Client: My target is a DUF2249 domain-containing protein from Burkholderia pseudomallei: MSQPHLHLSPTAIYPFDARGVAKRFRHAAIFGAIDALQSGETMRFVNDHDPLPLLEQIRQHYGARVGIEYRQREPGAIVIDFAVQ

The starting antibody Fv is: VH: QITLKESGPTLVKPTQTLTLTCTFSGFSLSTDRTAVSWIRQPPGKALEWLASIGYKNFNNNNPSLKSRLTVTKDTSKNQVVLTMTNMDPVDTATYYCARDRPGPSSIYVFDIWGQGTLVTVSS VL: DIQMTQSPSSLSTSVGDRVTITCRASQDILRFFAWYQQKPGKAPKLLIYAGSNLHSGVASRFSGSGSGTDFTFTISSLQPEDVATYFCQQSFSSPPTFGQGTKLEIK

Predicted structure:
């Protein structure tokens, strides 16, 4: 092990609540927040609706560098973890 | 059957480094979407989460202790090892390892715990 | 860090009584919330997760409710084996944090 990777567990989770952020700013704020994270950190995204177009944009922009997992998928309360690899 | 068991020294002197091993069975950190966490409880006090290590190579340590903590795993042995430097009498506690409940809403939900090991830090 | 504040800190009641314990989070944690039982000298046992879901093998007299910042744990009819300390815990953000506990005793 010439460069041991620290054994990572559930990532450090930083909440980002998009409910109430004006639509004009959401894309820049979301992508800026993800860009601020280091490998092994997670943005816990909270939203009022299922953001399927956003998820496709994130997949296209970050590819495998950002993992996407729903933690809660209920109408009015969507929680998605964006985990930086 | 899923089990976890903590092992290591029960008495440590101030300034020494504590090394604890969690040996588990019934699941694998190389294939199962779960994690093992270290959690301690000083006598008569609240539980305090220390660190977690998961099936992916992500590590997350409590920020209040992060410079003192290292967590590693050996998936071939089903072991997770906690190392905590510069021990002090205030670190006297029962140390547990626990598994995150599998499932999408279960990060930091600890469904199976080891029996715990009391570590006393005293001169 | 998110602080979890339990009430009451201790409670003494009779077999068969309804027991209510509350927990307040210092910020909105949605339903990312769990309850544990701990008997003296033993590891905690998960009872309730995600606010209201009963963990496998847990007696149906235990229940949890609430979302946001205010959460309630209930034992519908206290049994002698329920004497323990009960902890709430948030699983919403790092670090996960626990309440100080409620010690439940029988009169």
């Amino acid at each position: 092990m010439s460069q041991p990777h620290l054994h990572l567990s559930p990532t450090a989770i930083y909440p980002f609540d998009a409910r109430g952020v004006a639509k004009r700013f959401r894309h820049a704020a979301i992508f800026g927040a993800i860009d601020a994270l280091q490998s092994g950190e997670t943005m816990r995204f909270v939203n009022d609706h299922d953001p399927l177009p956003l998820l496709e944009q994130i997949r296209q922009h970050y590819g495998a560098r950002v993992g996407i997992e729903y933690r809660q998928r209920e109408p009015g309360a969507i929680v998605i973890d964006f985990a930086v690899q | 059957q899923i089990t976890l068991k903590e092992s290591g020294p029960t008495l440590v002197k101030p300034t020494q480094t504590l090394t604890l091993t969690c040996t588990f069975s019934g699941f694998s950190l190389s294939t199962d979407r779960t994690a093992v966490s270290w959690i301690r409880q000083p006598p008569g006090k609240a539980l305090e989460w220390l660190a977690s290590i998961g099936y992916k190579n992500f590590n997350n340590n409590n920020p209040s202790l992060k410079s003192r903590l290292t967590v590693t795993k050996d998936t071939s042995k089903n072991q997770v090892v906690l190392t905590m430097t510069n021990m002090d009498p205030v670190d006297t506690a029962t140390y547990y390892c626990a598994r995150d409940r599998p499932g999408p809403s279960s990060i930091y939900v600890f469904d199976i715990w080891g029996q715990g090991t009391l570590v006393t830090v005293s001169s | 860090d998110i602080q979890m504040t339990q009430s009451p800190s201790s409670l003494s009641t009779s077999v068969g009584d309804r027991v209510t314990i509350t927990c307040r989070a210092s910020q909105d944690i949605l339903r990312f919330f769990a309850w544990y039982q701990q008997k003296p000298g033993k590891a905690p046992k998960l009872l309730i997760y995600a606010g209201s879901n009963l963990h496998s093998g847990v007696a149906s007299r235990f229940s949890g409710s609430g979302s946001g910042t205010d959460f309630t744990f209930t034992i519908s009819s206290l049994q002698p084996e329920d004497v323990a300390t009960y902890f709430c815990q948030q699983s919403f953000s790092s670090p996960p944090t626990f309440g100080q506990g409620t010690k439940l005793e029988i009169k």

What does the site look like?

Consultant: All structures and binding changes here are computed from predicted interfaces, not measured. H: and L: mark the antibody's heavy and light chains, each numbered sequentially; target residues have no prefix.

The light chain covers target strands. L:Phe32 and L:Phe92 flank Arg44, L:Ser94 pairs backbones with Ile13, and L:Asp28 forms a salt bridge to Arg19 in a loop. The heavy chain meets the loop from His7 to Thr11 and reaches strand residues Glu69 and Arg71.

Client: What does H:Ile53Ser/H:Asn60Gln do?

Consultant: It is predicted to bind much more weakly. In CDR-H2, H:Ile53 originally rests against His7, and H:Asn60 against Thr11 and Ala12. With one side chain shortened and the other lengthened, no reliable pose emerges, and I cannot separate their effects.

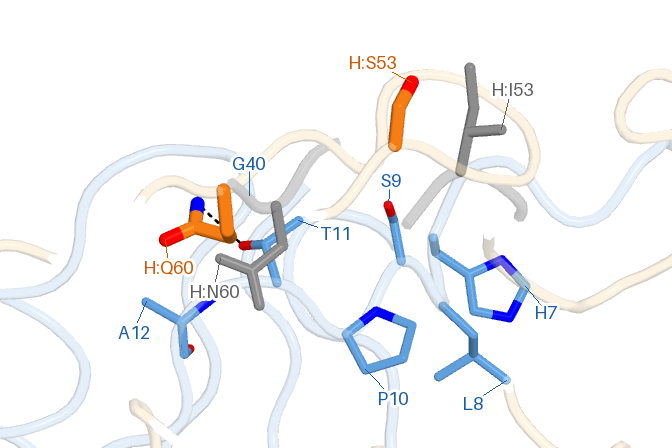
H:Ile53Ser/H:Asn60Gln near His7, Thr11 and Ala12, with old side chains gray, new ones orange and target residues blue. In every panel, a dashed line is a polar contact in that particular model; some don't hold up in repeat predictions, and the text doesn't count them.

Client: And H:Arg33His/L:Ser94Ala?

Consultant: That candidate is far inferior by the score, and its placement is uncertain. H:Arg33 in CDR-H1 has a salt bridge to Glu69 that a shorter, mostly neutral histidine probably cannot keep. Alanine also lacks the hydroxyl that L:Ser94 offers the Ile13 backbone.

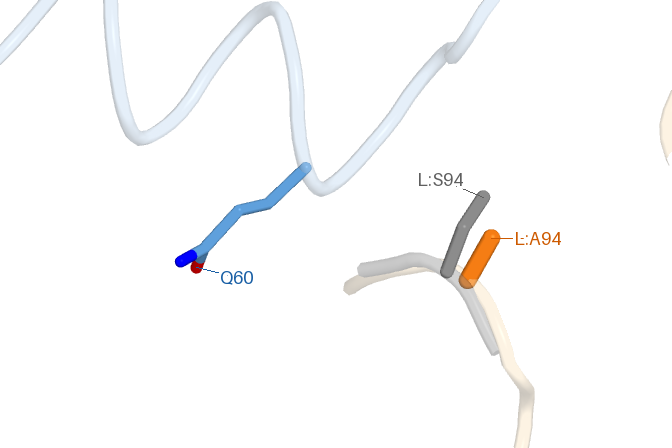
L:Ser94Ala with Gln60, the two binders overlaid.

Client: What about H:Arg33Tyr/L:Arg31Asn?

Consultant: It is predicted to diminish binding sharply, leaving no dependable pose. L:Arg31 only grazes Gln72 in the starting design, so I suspect the missing charge opposite Glu69, though either mutation could contribute.

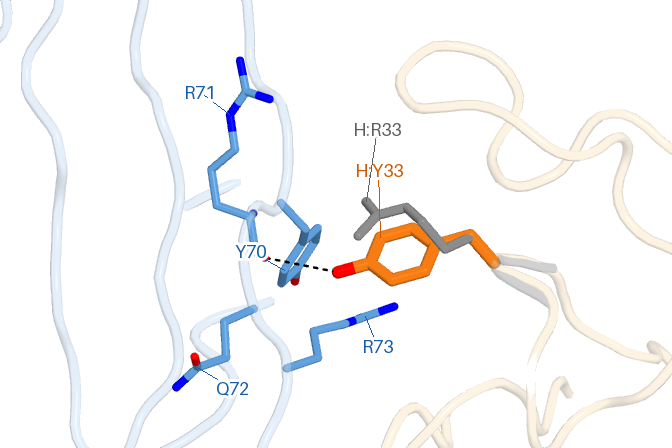
H:Arg33Tyr with Tyr70 through Arg73, the binders superimposed.

Client: How does L:Arg31Thr/L:Phe32Ile fare?

Consultant: The modelled interface deteriorates badly. L:Phe32 in CDR-L1 lies against Arg44, Arg71 and Val79. A flat ring suits arginine's flat charged group, and branched isoleucine may be a poor substitute, but the new contacts are too uncertain to read.

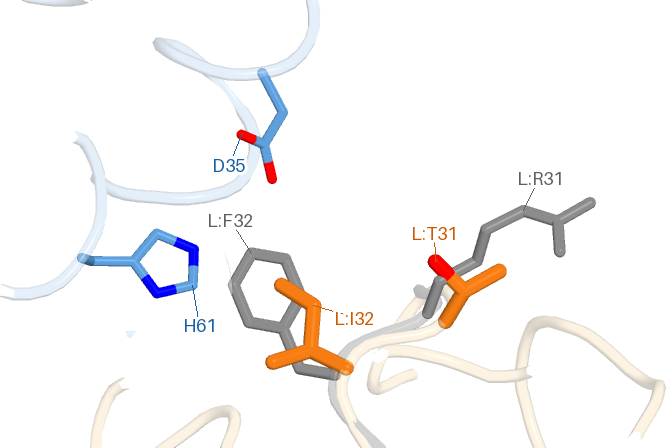
L:Arg31Thr/L:Phe32Ile in an overlay with Asp35 and His61.

Client: And H:Asn60Phe/L:Ser94Asp?

Consultant: This pair is predicted to be very harmful, with no convincing placement. Both original residues are small, polar and touch Ala12. A bulky ring and a negative charge may be hard to accommodate so near the target's backbone.

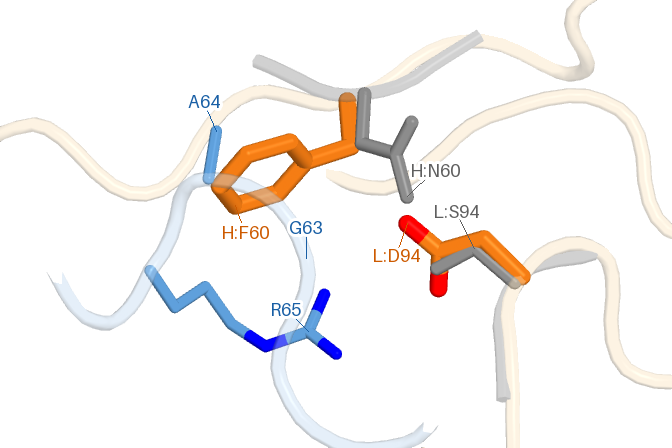
H:Asn60Phe/L:Ser94Asp in an overlay with Gly63, Ala64 and Arg65.

Client: What happens with L:Arg31His/L:Phe32Thr?

Consultant: It is far inferior by the score and yields no trustworthy pose. Threonine probably cannot cover Arg44, Arg71 and Val79 as the ring does, although position 31 again changes alongside it.

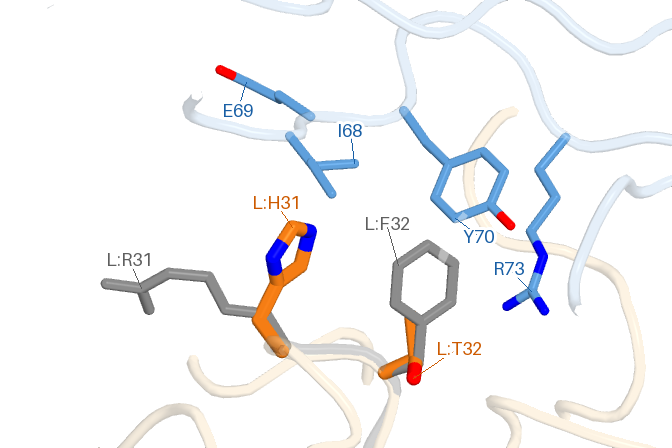
L:Arg31His/L:Phe32Thr in an overlay with Ile68, Glu69, Tyr70 and Arg73.

Client: What about H:Ile53Leu alone?

Consultant: It is predicted to bind more tightly and becomes the working design. Leucine gives up the His7 contact and finds no steady partner, while nearby H:Lys56 gains a hydrogen bond to Gln85. The different branching may let CDR-H2 settle more favorably, an indirect effect.

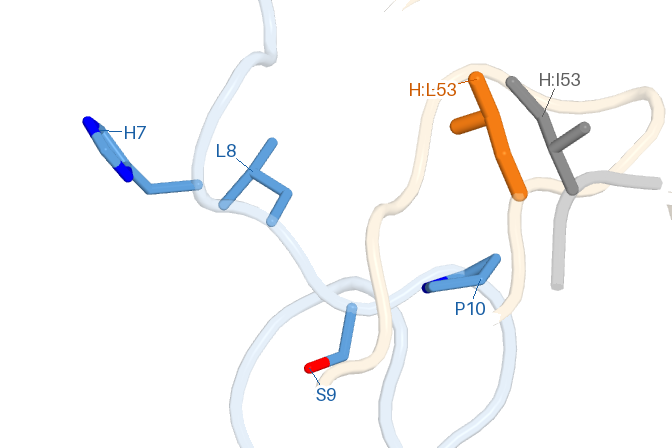
H:Ile53Leu beside His7 through Pro10.

Client: And H:Phe58Met/L:Phe92Met on that background?

Consultant: The modelled interface deteriorates severely, and the pose is unresolved. H:Phe58 normally covers Ser39 and Gly40, while L:Phe92 in CDR-L3 fits against Pro15, Arg44 and Val46. Methionine is hydrophobic too, so ring shape or rigidity probably matters in at least one place.

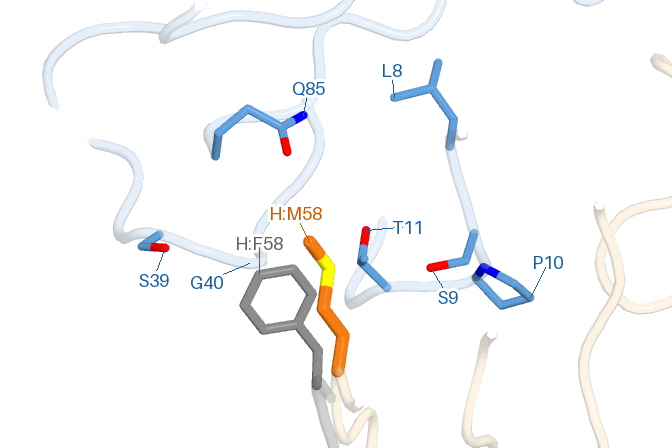
H:Phe58Met with Ser39, Gly40 and Leu8 through Thr11.

Client: What does H:Pro102Asp/L:Ser94Thr do?

Consultant: It is predicted to boost binding, and both mutations carry forward. In CDR-H3, proline has no lasting contact, whereas aspartate forms a salt bridge with Arg71. The H:Gly103 backbone also bonds to Arg71 and H:Tyr55 meets His7, though H:Ile107 leaves Ile13. Threonine retains serine's Ala12 contact and Ile13 hydrogen bonds. The charge pairing is a plausible cause, but it is not isolated.

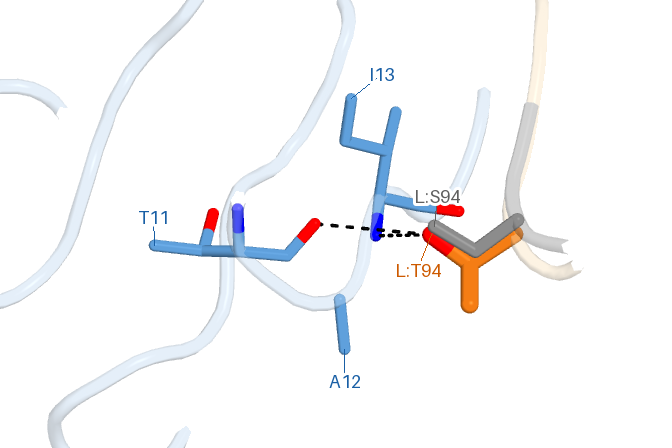
L:Ser94Thr beside Thr11, Ala12 and Ile13.

Client: How about H:Thr31Arg/L:Leu30Lys?

Consultant: It is predicted to bind far more weakly. L:Leu30 sits against hydrophobic Val46; lysine instead brings positive charge near Arg19, and the L:Asp28 salt bridge disappears, suggesting repulsion. The new arginine merely brushes Leu6 from a previously unengaged position, and added CDR-H2 contacts with Leu8 do not compensate.

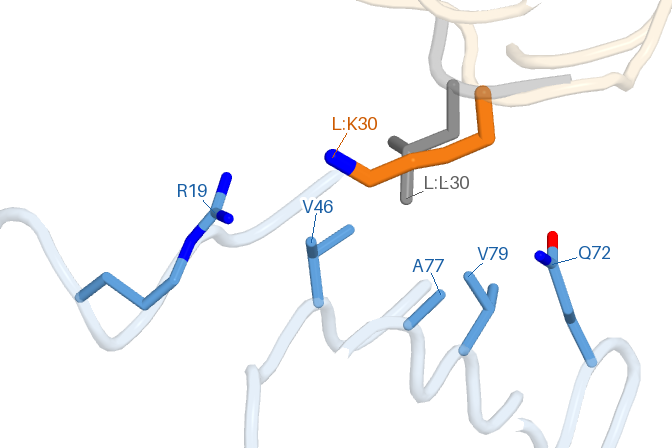
L:Leu30Lys with Arg19, Val46 and Val79.

Client: And H:Asn60Lys/H:Asp100Leu?

Consultant: That candidate is far inferior by the score, without a reliable pose. Beforehand, H:Asn60 fits against Thr11 and Ala12, while H:Asp100 in CDR-H3 hardly reaches Pro10. Long, charged lysine may fit poorly, but this pair alone cannot tell us.

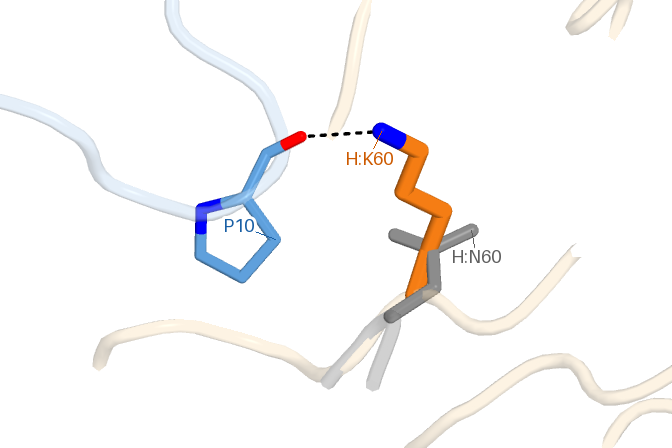
H:Asn60Lys with Pro10, the binders overlaid.

Client: What about H:Tyr55Phe/L:Leu30Asp?

Consultant: It is predicted to be strongly harmful, and the antibody's position becomes uncertain. The ring touching His7 loses its hydroxyl, and the side chain against Val46 becomes charged. Losing that hydrophobic match is a reasonable suspect.

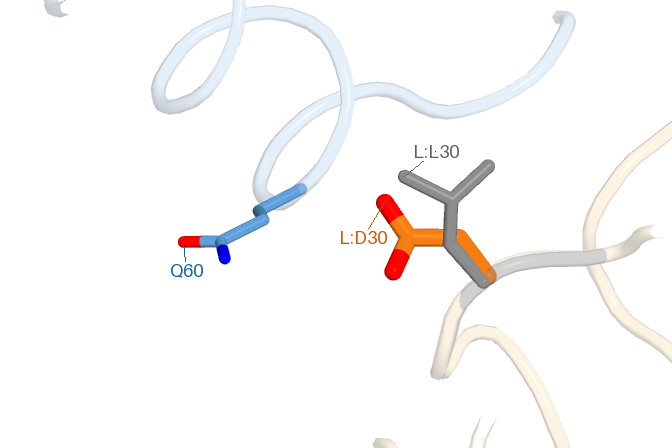
L:Leu30Asp with Gln60, the binders superimposed.

Client: How does L:Arg31Lys/L:Phe32Trp compare?

Consultant: It is predicted to diminish binding greatly. In the working design, L:Arg31 touches and hydrogen-bonds to Gln72 and forms a salt bridge with Glu74. Lysine keeps only the bridge. Tryptophan retains phenylalanine's partners and adds its own bond to Gln72, so the contacts do not explain so large a drop.

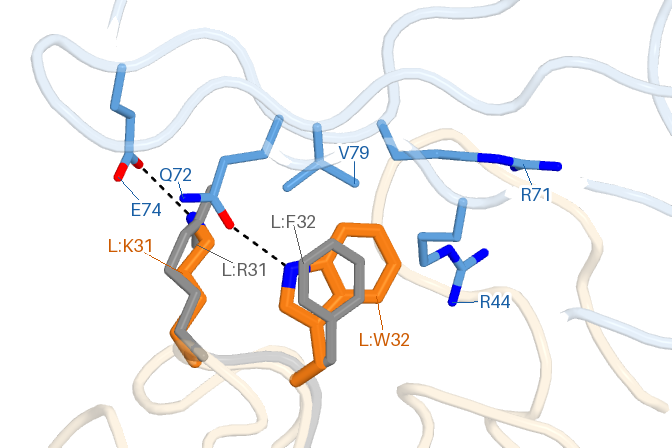
L:Arg31Lys/L:Phe32Trp among Arg44, Arg71, Gln72, Glu74 and Val79.

Client: And H:Phe58Tyr/L:Ser93Ala?

Consultant: This candidate is superior by the score and becomes the working design. Tyrosine still covers Ser39 and Gly40, alanine still meets Pro15, and H:Tyr55 loses His7. These contacts offer no clear reason for the gain.

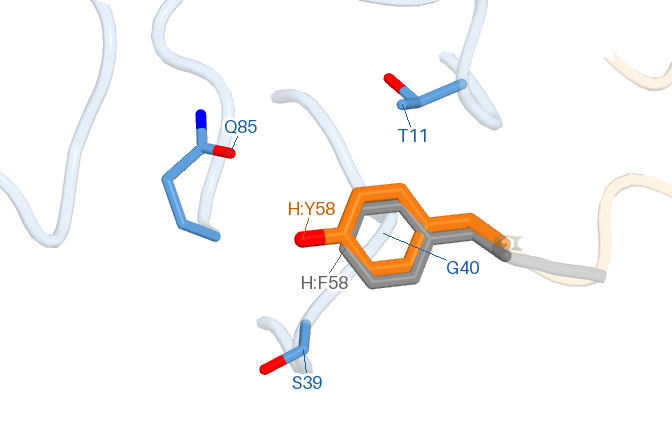
H:Phe58Tyr near Thr11, Ser39, Gly40 and Gln85.

Client: What happens with H:Ser30Asp/H:Asp100Leu?

Consultant: The modelled interface improves, and both mutations stay. Where aspartate only skims Pro10, H:Leu100 nestles against Leu8 and Pro10, a sensible hydrophobic match. H:Asp30 gains a backbone hydrogen bond to His7, where serine has no steady contact. H:Tyr55 regains His7 and pairs backbones with Leu8, H:Tyr58 trades Ser39 for Ser9, and the H:Ser105 side chain loses its bond to the Arg71 backbone.

Since leucine is accommodated here, H:Asn60Lys looks the likelier problem in the earlier pairing.

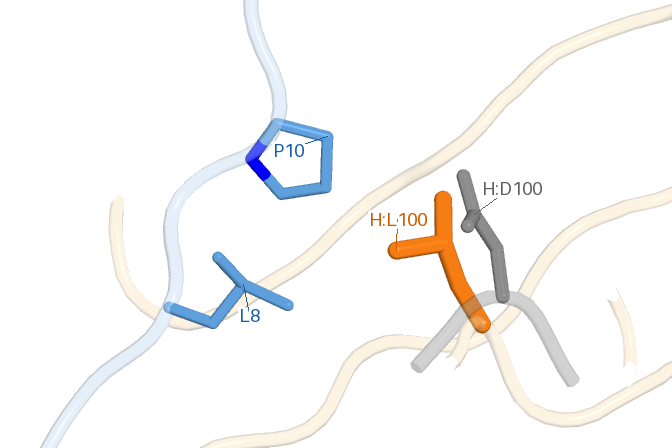
H:Asp100Leu beside Leu8 and Pro10.

Client: What about L:Phe32Asp/L:Ser91Tyr?

Consultant: It is predicted to bind much more weakly. Aspartate replaces the ring's packing with salt bridges to Arg44 and Arg71, and tyrosine keeps serine's backbone bond to Arg44. However, the antibody shifts: H:Asn60 gains contacts with Thr11 and Ala12, but H:Asp30 loses its bond to His7 and H:Arg33 its bridge to Glu69. Charge pairing may not replace aromatic packing, or the larger tyrosine may force the move.

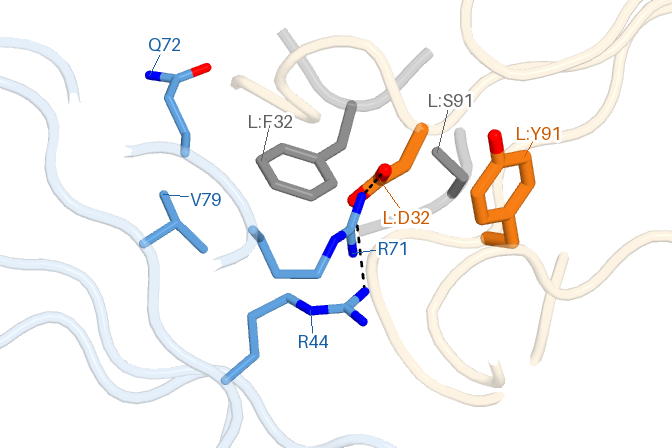
L:Phe32Asp/L:Ser91Tyr with Arg44, Arg71, Gln72 and Val79.

Client: And H:Leu53Asp/H:Ser105Tyr?

Consultant: It is predicted to be very harmful. Aspartate exchanges leucine's faint Pro10 contact for a hydrogen bond to His7. Tyrosine keeps the backbone pairing with Arg71 and adds contact with Gln72. Yet the backbone bonds from H:Asp30, H:Tyr55 and H:Lys56 to His7, Leu8 and Ser9 vanish, which probably outweighs those additions.

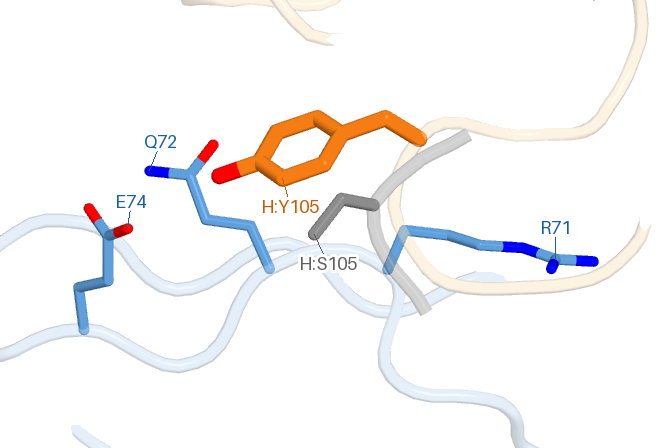
H:Ser105Tyr near Arg71, Gln72 and Glu74.

Client: Which design comes out best overall?

Consultant: The one carrying H:Ser30Asp/H:Ile53Leu/H:Phe58Tyr/H:Asp100Leu/H:Pro102Asp/L:Ser93Ala/L:Ser94Thr. It has a confidently modelled interface and is predicted to bind far more tightly than the start: VH: QITLKESGPTLVKPTQTLTLTCTFSGFSLDTDRTAVSWIRQPPGKALEWLASLGYKNYNNNNPSLKSRLTVTKDTSKNQVVLTMTNMDPVDTATYYCARLRDGPSSIYVFDIWGQGTLVTVSS VL: DIQMTQSPSSLSTSVGDRVTITCRASQDILRFFAWYQQKPGKAPKLLIYAGSNLHSGVASRFSGSGSGTDFTFTISSLQPEDVATYFCQQSFATPPTFGQGTKLEIK

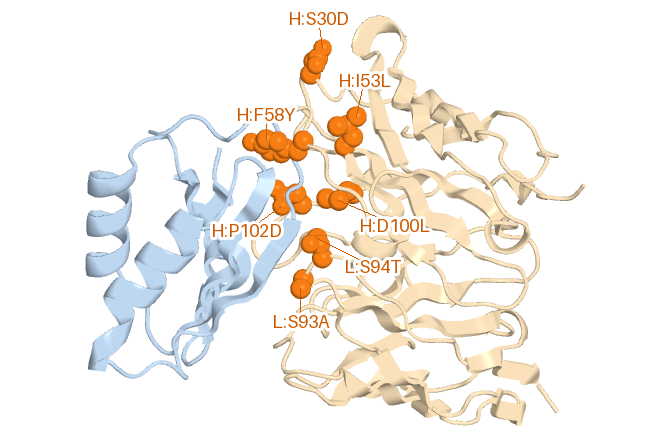
The whole complex, with the target pale blue, the binder pale orange and mutated side chains as orange spheres.

Client: So what does this target want from a binder?

Consultant: On the strands, the predictions favor phenylalanines at L:32 and L:92 around Arg44, leucine at L:30 against Val46, and a small hydroxyl-bearing residue at L:94 beside Ile13. They also favor complementary charges: H:Arg33 with Glu69, H:Asp102 with Arg71, L:Asp28 with Arg19, and L:Arg31 with Glu74.

Along the loop from His7 to Thr11, they favor leucines at H:53 and H:100, tyrosines at H:55 and H:58, compact asparagine at H:60, and intact backbone hydrogen bonds.

They disfavor charge at L:30, larger residues at H:60, and replacing H:Arg33 or either of those phenylalanines, even when new polar contacts appear. Only H:Ile53Leu is assessed alone, so the other preferences are inferences from contacts and paired mutations.